Tuning a minibinder against a Cytophagales 8-oxo-dGTP diphosphatase

A tryptophan on a target loop, ringed by binder side chains, was the landmark of this site on 8-oxo-dGTP diphosphatase from Cytophagales. All structures and binding effects described here were computed, and none was measured.

Target sequence: MIETLFPVKLVVRVPCAVIEHNGKVLAAQRSKALSFPLKWEFPGGKQEENETDEETLFREIREELDVEIEILHKLPVTPKDQGWREIILVPFVCNLKTYKITLTEHEQILWLEPDTLSDLDWTEADLGVIQNYYAYREAQK

Starting binder, 67 residues: QRLFTPEEEIKQQAAFFGKLGLKPKATEKGREAFRKKAKKVAEEKKDKYDLPLDDEEIDKIFDLLAN

That tryptophan, target W84, lay between the binder's first helix and its loop at positions 49 to 51. The binder's N-terminal loop reached into a charged part of the site, where R2 formed salt bridges with target E41 and D126. Each round began from the best design so far, and every substitution was in the binder.

1. L3A shortened a leucine in the N-terminal loop that rested against target R30 and F36. With this substitution, the binder was predicted to bind about equally well, so it was not kept. Alanine touched target R30 and L34 and retained the backbone hydrogen bond to target K46, which suggests that the leucine's bulk was dispensable.

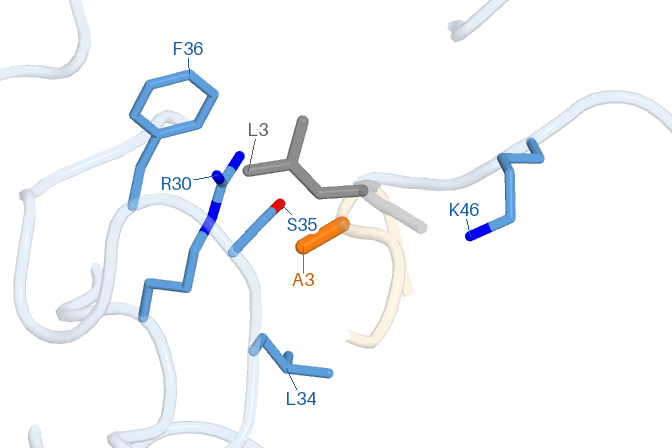
L3A beside target R30, L34, S35, F36 and K46, with the old side chain gray, the new one orange and target residues blue. In every panel, a dashed line is a polar contact in that particular model; some don't hold up in repeat predictions, and the text doesn't count them.

2. D50E/L51W enlarged two loop residues. D50 had made backbone hydrogen bonds with target Q82 and W84, while L51 leaned on W84. The modelled complex stayed about as stable as before, and the starting design remained in place. E50 lost those bonds and lay against target F36, near the like charge of E124, while W51 covered target G83 and W84. Gains and losses may have cancelled.

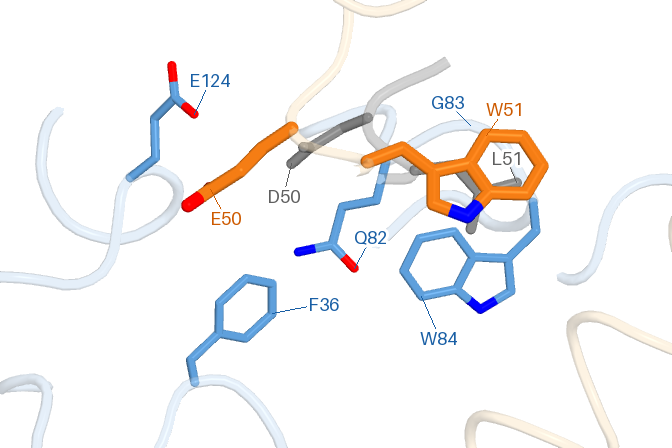
D50E/L51W with target F36, Q82, G83, W84 and E124.

3. G18A added a methyl group in helix 1, where the glycine had no lasting contact with the target. Binding was expected to decrease relative to the best design so far. The variant could not be placed reliably, and the contacts offer no explanation. Alanine usually suits a helix, but this spot may need glycine's small size or backbone freedom.

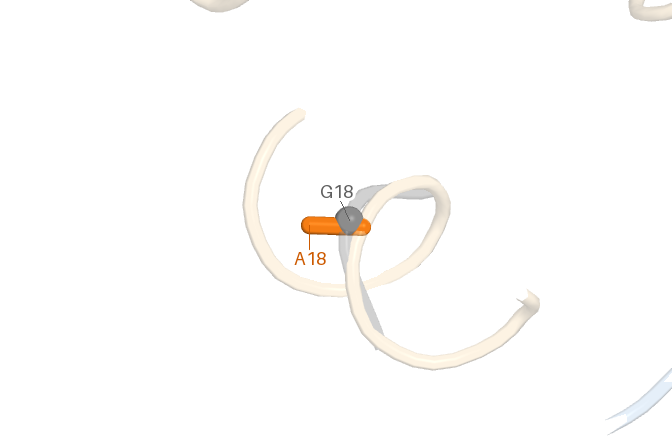
G18A in the binder's first helix.

4. K36E reversed a charge in helix 2, at a position that did not engage the target. The prediction was that this binder would bind about as well, and lysine stayed. Glutamate found no steady partner on the target either, which probably explains the indifference.

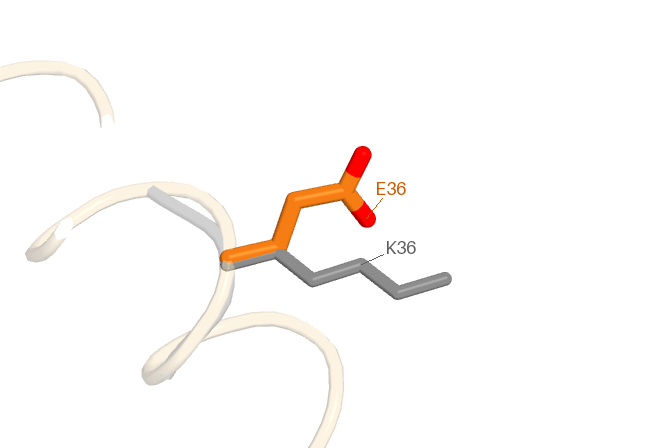
K36E in the binder's second helix.

5. E8L put a hydrophobic side chain in place of a helix 1 glutamate that only grazed target K46. Owing to this substitution, the modelled complex weakened greatly, and no dependable binding arrangement emerged. So faint a contact hardly explains the loss, although a negative charge near the lysine may help even without close packing.

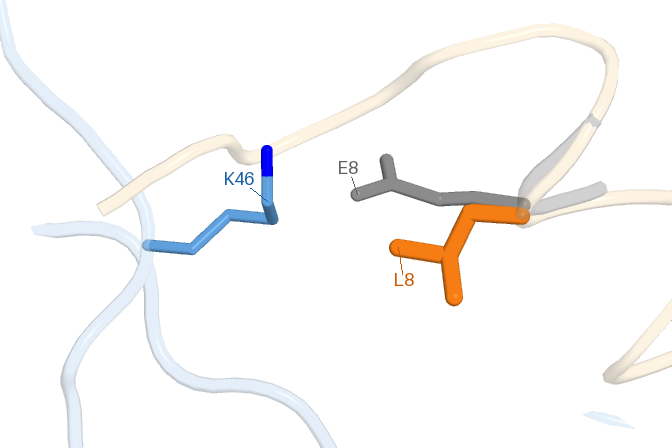
E8L with target K46.

6. F4L removed an aromatic ring in the N-terminal loop that sat against target V12, K46 and R85. For this variant, binding was expected to fall far below that of the best design so far. Its position on the target became uncertain. A flat ring plausibly fits between the long lysine and arginine side chains better than a branched leucine does.

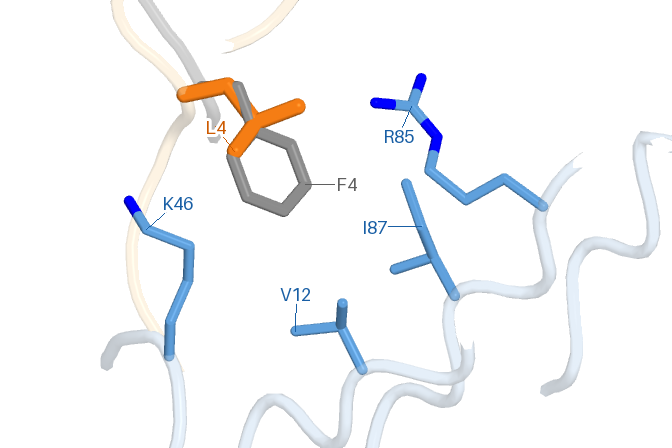
F4L among target V12, K46, R85 and I87.

7. L3Q/E9A made the leucine beside target R30 and F36 polar and removed the helix 1 glutamate that paired with target R85. With both substitutions, the binder was predicted to bind far worse, and it had no trustworthy placement. Since position 3 had tolerated alanine, the lost salt bridge is a reasonable suspect, but glutamine could have done its own harm.

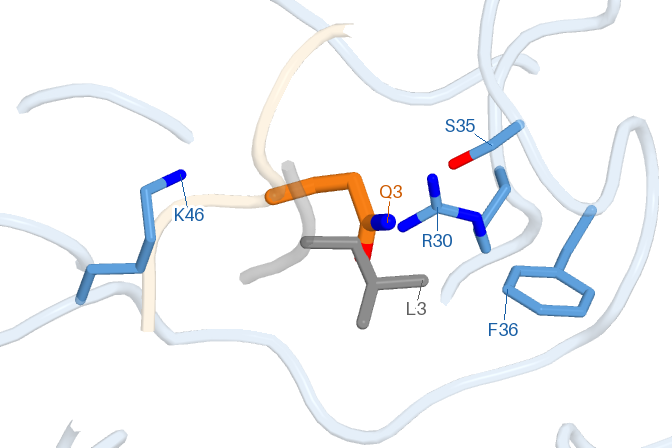
L3Q with target R30, S35, F36 and K46.

8. L3A/L22F again trimmed the leucine against target R30 and F36, and also enlarged a loop leucine that had no steady target contact. Owing to the pair, the predicted complex strengthened greatly, and this became the best design so far. A3 touched target L34, and binder F16 and K19 gained contact with target L10, while F22 stayed off the interface. L3A alone had been neutral in round 1, which points to L22F, by itself or together with A3. It may have adjusted the binder's own packing and so the seating of helix 1.

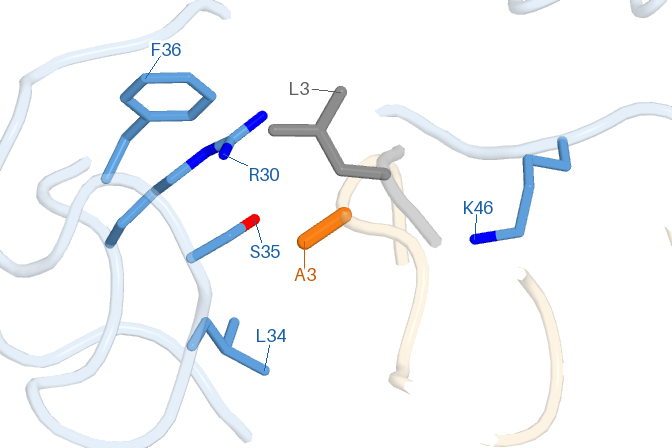
L3A with target R30, L34, S35, F36 and K46.

9. Q1S shortened the first residue, which touched target L34 and E105 and hydrogen bonded through its backbone to target K46, E60 and E64. Binding was expected to stay level with the best design so far, so glutamine remained. Serine preserved those backbone bonds and added a hydrogen bond to target E105. The backbone therefore seems to do much of the work here.

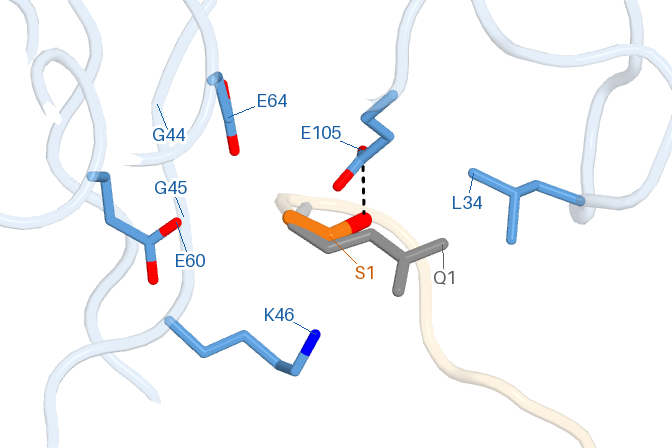
Q1S with target L34, K46, E60, E64 and E105.

10. E9Y replaced the helix 1 glutamate that formed a salt bridge with target R85. With tyrosine there, the binder was predicted to bind much worse. No convincing bound arrangement was found. Tyrosine cannot supply the negative charge that complements arginine, and its bulk may also intrude. Loss of the charge would fit round 7 too.

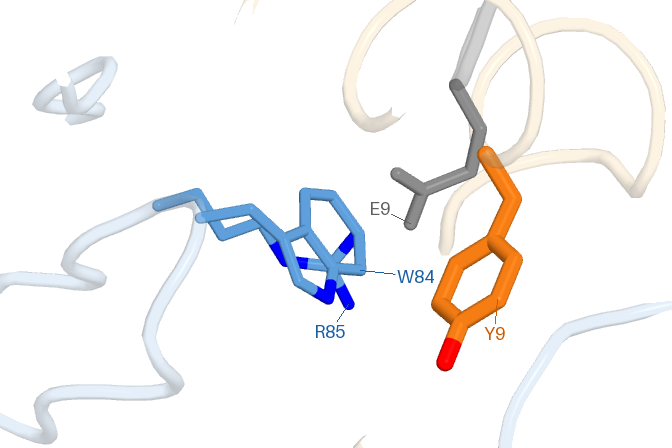
E9Y beside target W84 and R85.

11. F4Y added a hydroxyl to the ring lying against target V12, K46 and R85. Owing to that small addition, the computed complex weakened sharply. Tyrosine still met target K46 and R85 and made backbone hydrogen bonds with S35, but it left V12. Binder E8 lost the salt bridge it had by then formed with target K46, and binder F16 and K19 came off target L10. Accommodating a polar tip near the valine may have displaced the neighbouring helix.

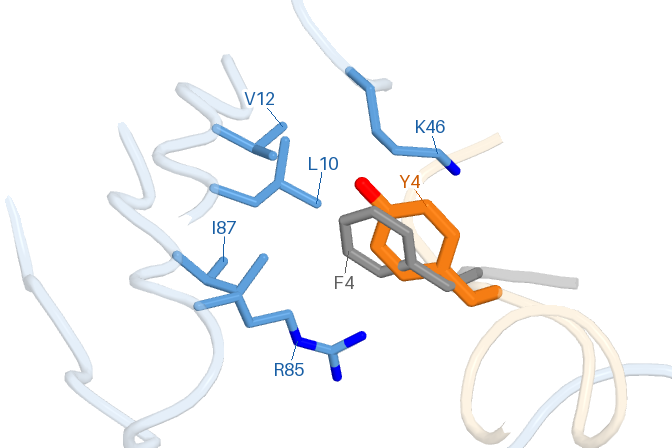
F4Y among target L10, V12, K46, R85 and I87.

12. E8P/K48Y changed two salt-bridging residues, E8 in helix 1 opposite target K46 and K48 in helix 2 opposite target E3. Binding was expected to drop steeply relative to the best design so far. The variant had no reliable placement. Both charge pairs were removed and proline can distort a helix, so the blame cannot be divided.

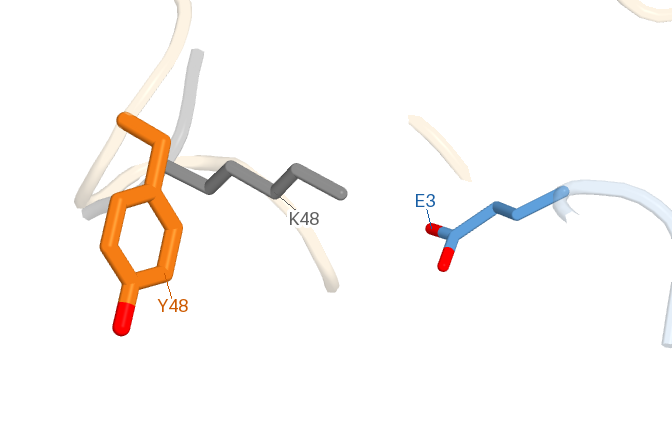
K48Y with target E3.

13. A3W/F4W put tryptophans in place of the alanine touching target L34 and the phenylalanine against target V12, K46 and R85. With both made, the binder was predicted to bind far worse. Yet W3 reached target R30, F36, I87 and A125, and W4 kept the old ring's partners and added I87. The bridge from binder E8 to target K46 disappeared, as did the contact of binder F16 with target V8. Either large ring may have gained its packing at the expense of helix 1.

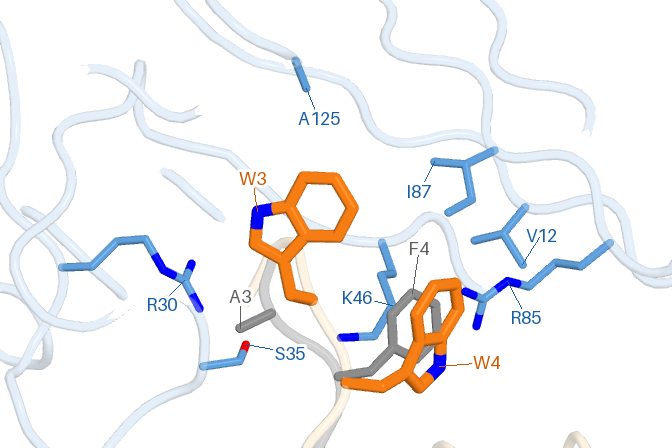
A3W/F4W with target V12, R30, S35, K46, R85, I87 and A125.

14. F16T replaced the helix 1 ring that spanned target V8, L10 and W84. Owing to this substitution, the modelled complex became much weaker, with no well-defined binding position. Threonine is probably too small and polar to cover that hydrophobic patch, and it is also a poorer helix former.

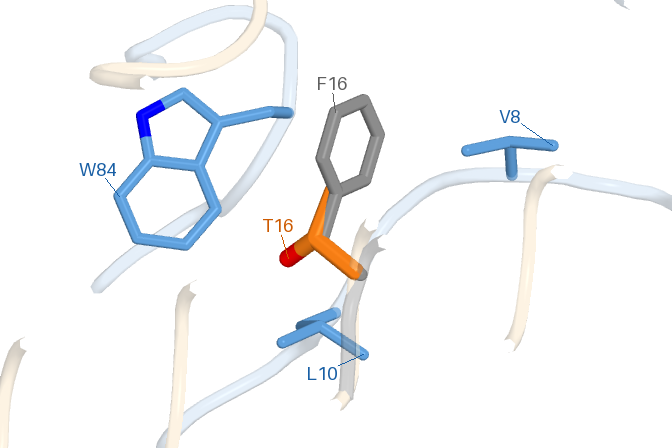
F16T facing target V8, L10 and W84.

15. F16K/K19E placed charges at that same ring position and one helix turn along, where K19 had rested on target L10. For this variant, binding was expected to be far below that of the best design so far. It could not be positioned with confidence. Losing the ring may have been enough, as in round 14, so the effect of K19E remains unknown.

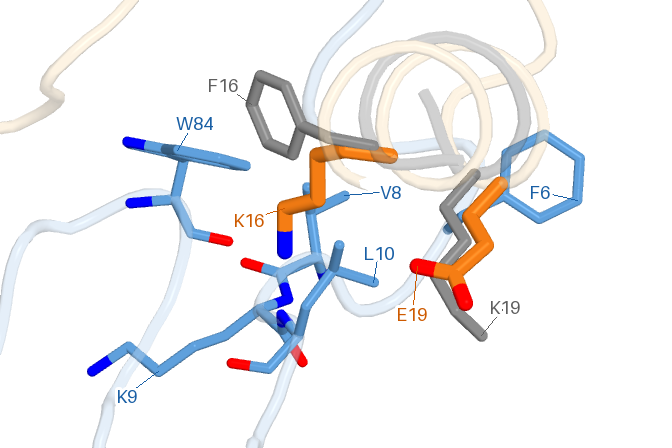
F16K/K19E with target F6, V8, K9, L10 and W84.

16. E57S removed a negative charge from helix 3, at a position with no persistent target contact. With serine there, the binder was predicted to bind better, and it was carried forward as the best design so far. S57 did not engage the target either, though binder D50 gained a hydrogen bond to target Q82. The benefit was presumably indirect, and the contacts do not show how it arose.

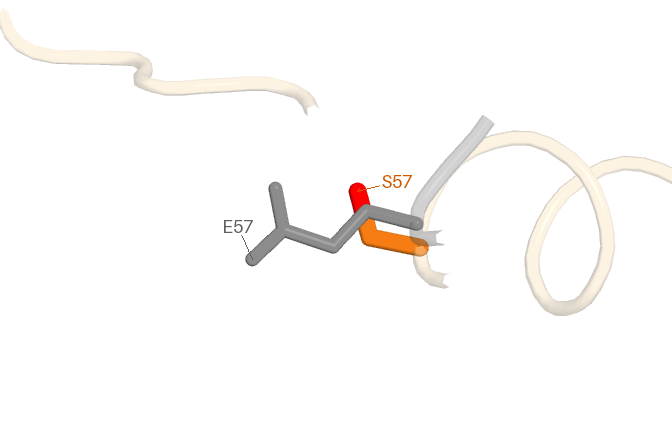
E57S in the binder's third helix.

17. K36E came up again on the updated binder, where the helix 2 lysine still lacked a steady target partner. The predicted complex held together much as before, and the substitution was not adopted. Glutamate again stayed out of the interface, consistent with round 4.

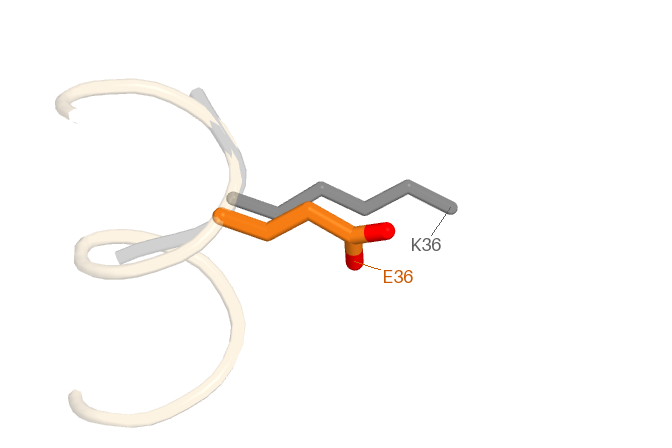
K36E on helix 2 of the binder.

18. E8A cut back the helix 1 glutamate that paired with target K46. Binding was expected to decrease greatly relative to the best design so far. Alanine made no lasting contact, and the binder shifted: E9 took up target K46, while Q1 lost its backbone hydrogen bonds to target K46 and E64. Together with the leucine and proline variants, this suggests that E8 helps hold the N-terminal loop in register.

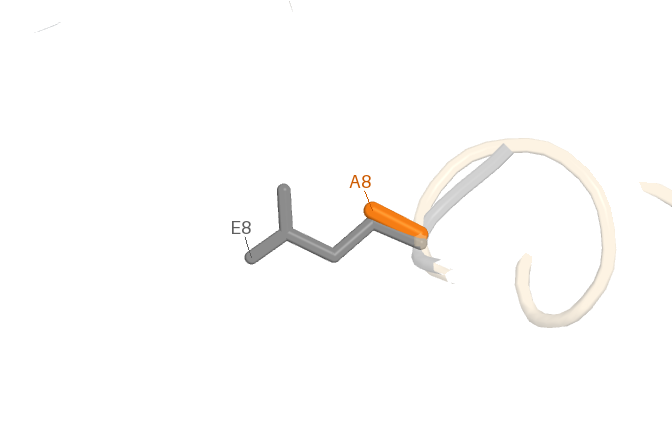
E8A in the binder's first helix.

19. K19Y/Y49F changed the helix 1 lysine lying across target V8 and L10, and took the hydroxyl off the loop tyrosine against target G83 and W84. With both substitutions, the binder was predicted to bind much worse. F49 kept the same partners, whereas Y19 moved to target P7 and V8. Binder F16 and L20 lost target V8, and binder D50 lost its backbone pairing with target Q82. The new ring may have crowded its neighbours, but a role for the missing hydroxyl cannot be excluded.

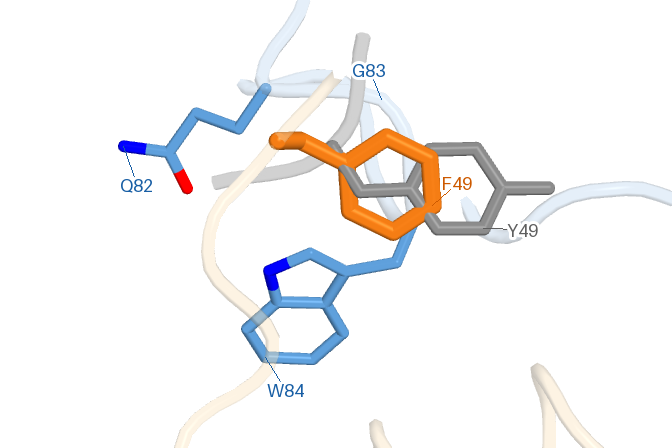
Y49F with target Q82, G83 and W84.

The best design overall came from round 16 and carried L3A/L22F/E57S. It was predicted to bind far better than the start, with a confidently modelled interface.

Final sequence: QRAFTPEEEIKQQAAFFGKLGFKPKATEKGREAFRKKAKKVAEEKKDKYDLPLDDESIDKIFDLLAN

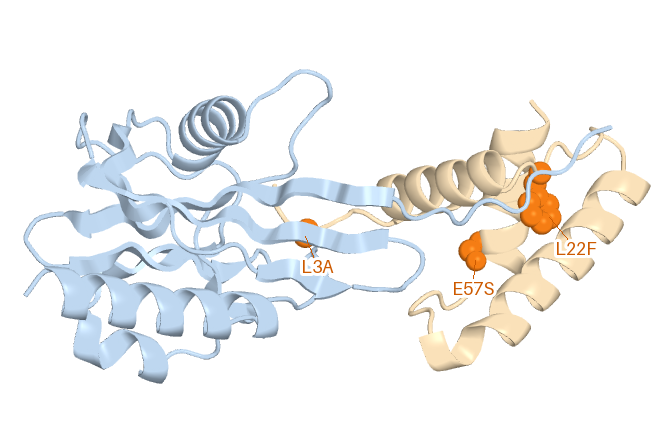
The whole final complex, with the target pale blue, the binder pale orange and the side chains of L3A/L22F/E57S as orange spheres.

For this target, the predictions favor an N-terminal loop whose backbone bonds to target K46, E60 and E64. Binder position 1 accepted glutamine or serine, and position 3 leucine or alanine. Binder R2 bridged target E41 and D126, although it was never varied. Position 4 did best with phenylalanine, and positions 8 and 9 with glutamates facing target K46 and R85. Further along, the favored design laid F16 across target V8, L10 and W84, with K19 and L20 alongside, while binder Q12, Q13 and the loop from Y49 to L51 surrounded the tryptophan.

The predictions argue against removing either glutamate, swapping F4 even for tyrosine, putting a polar residue at 16 or replacing G18 with alanine. Paired tryptophans at 3 and 4 and the K19Y/Y49F combination also fared poorly. Positions off the interface deserve attention as well, since both predicted gains involved one, binder F22 in the first case and S57 in the second.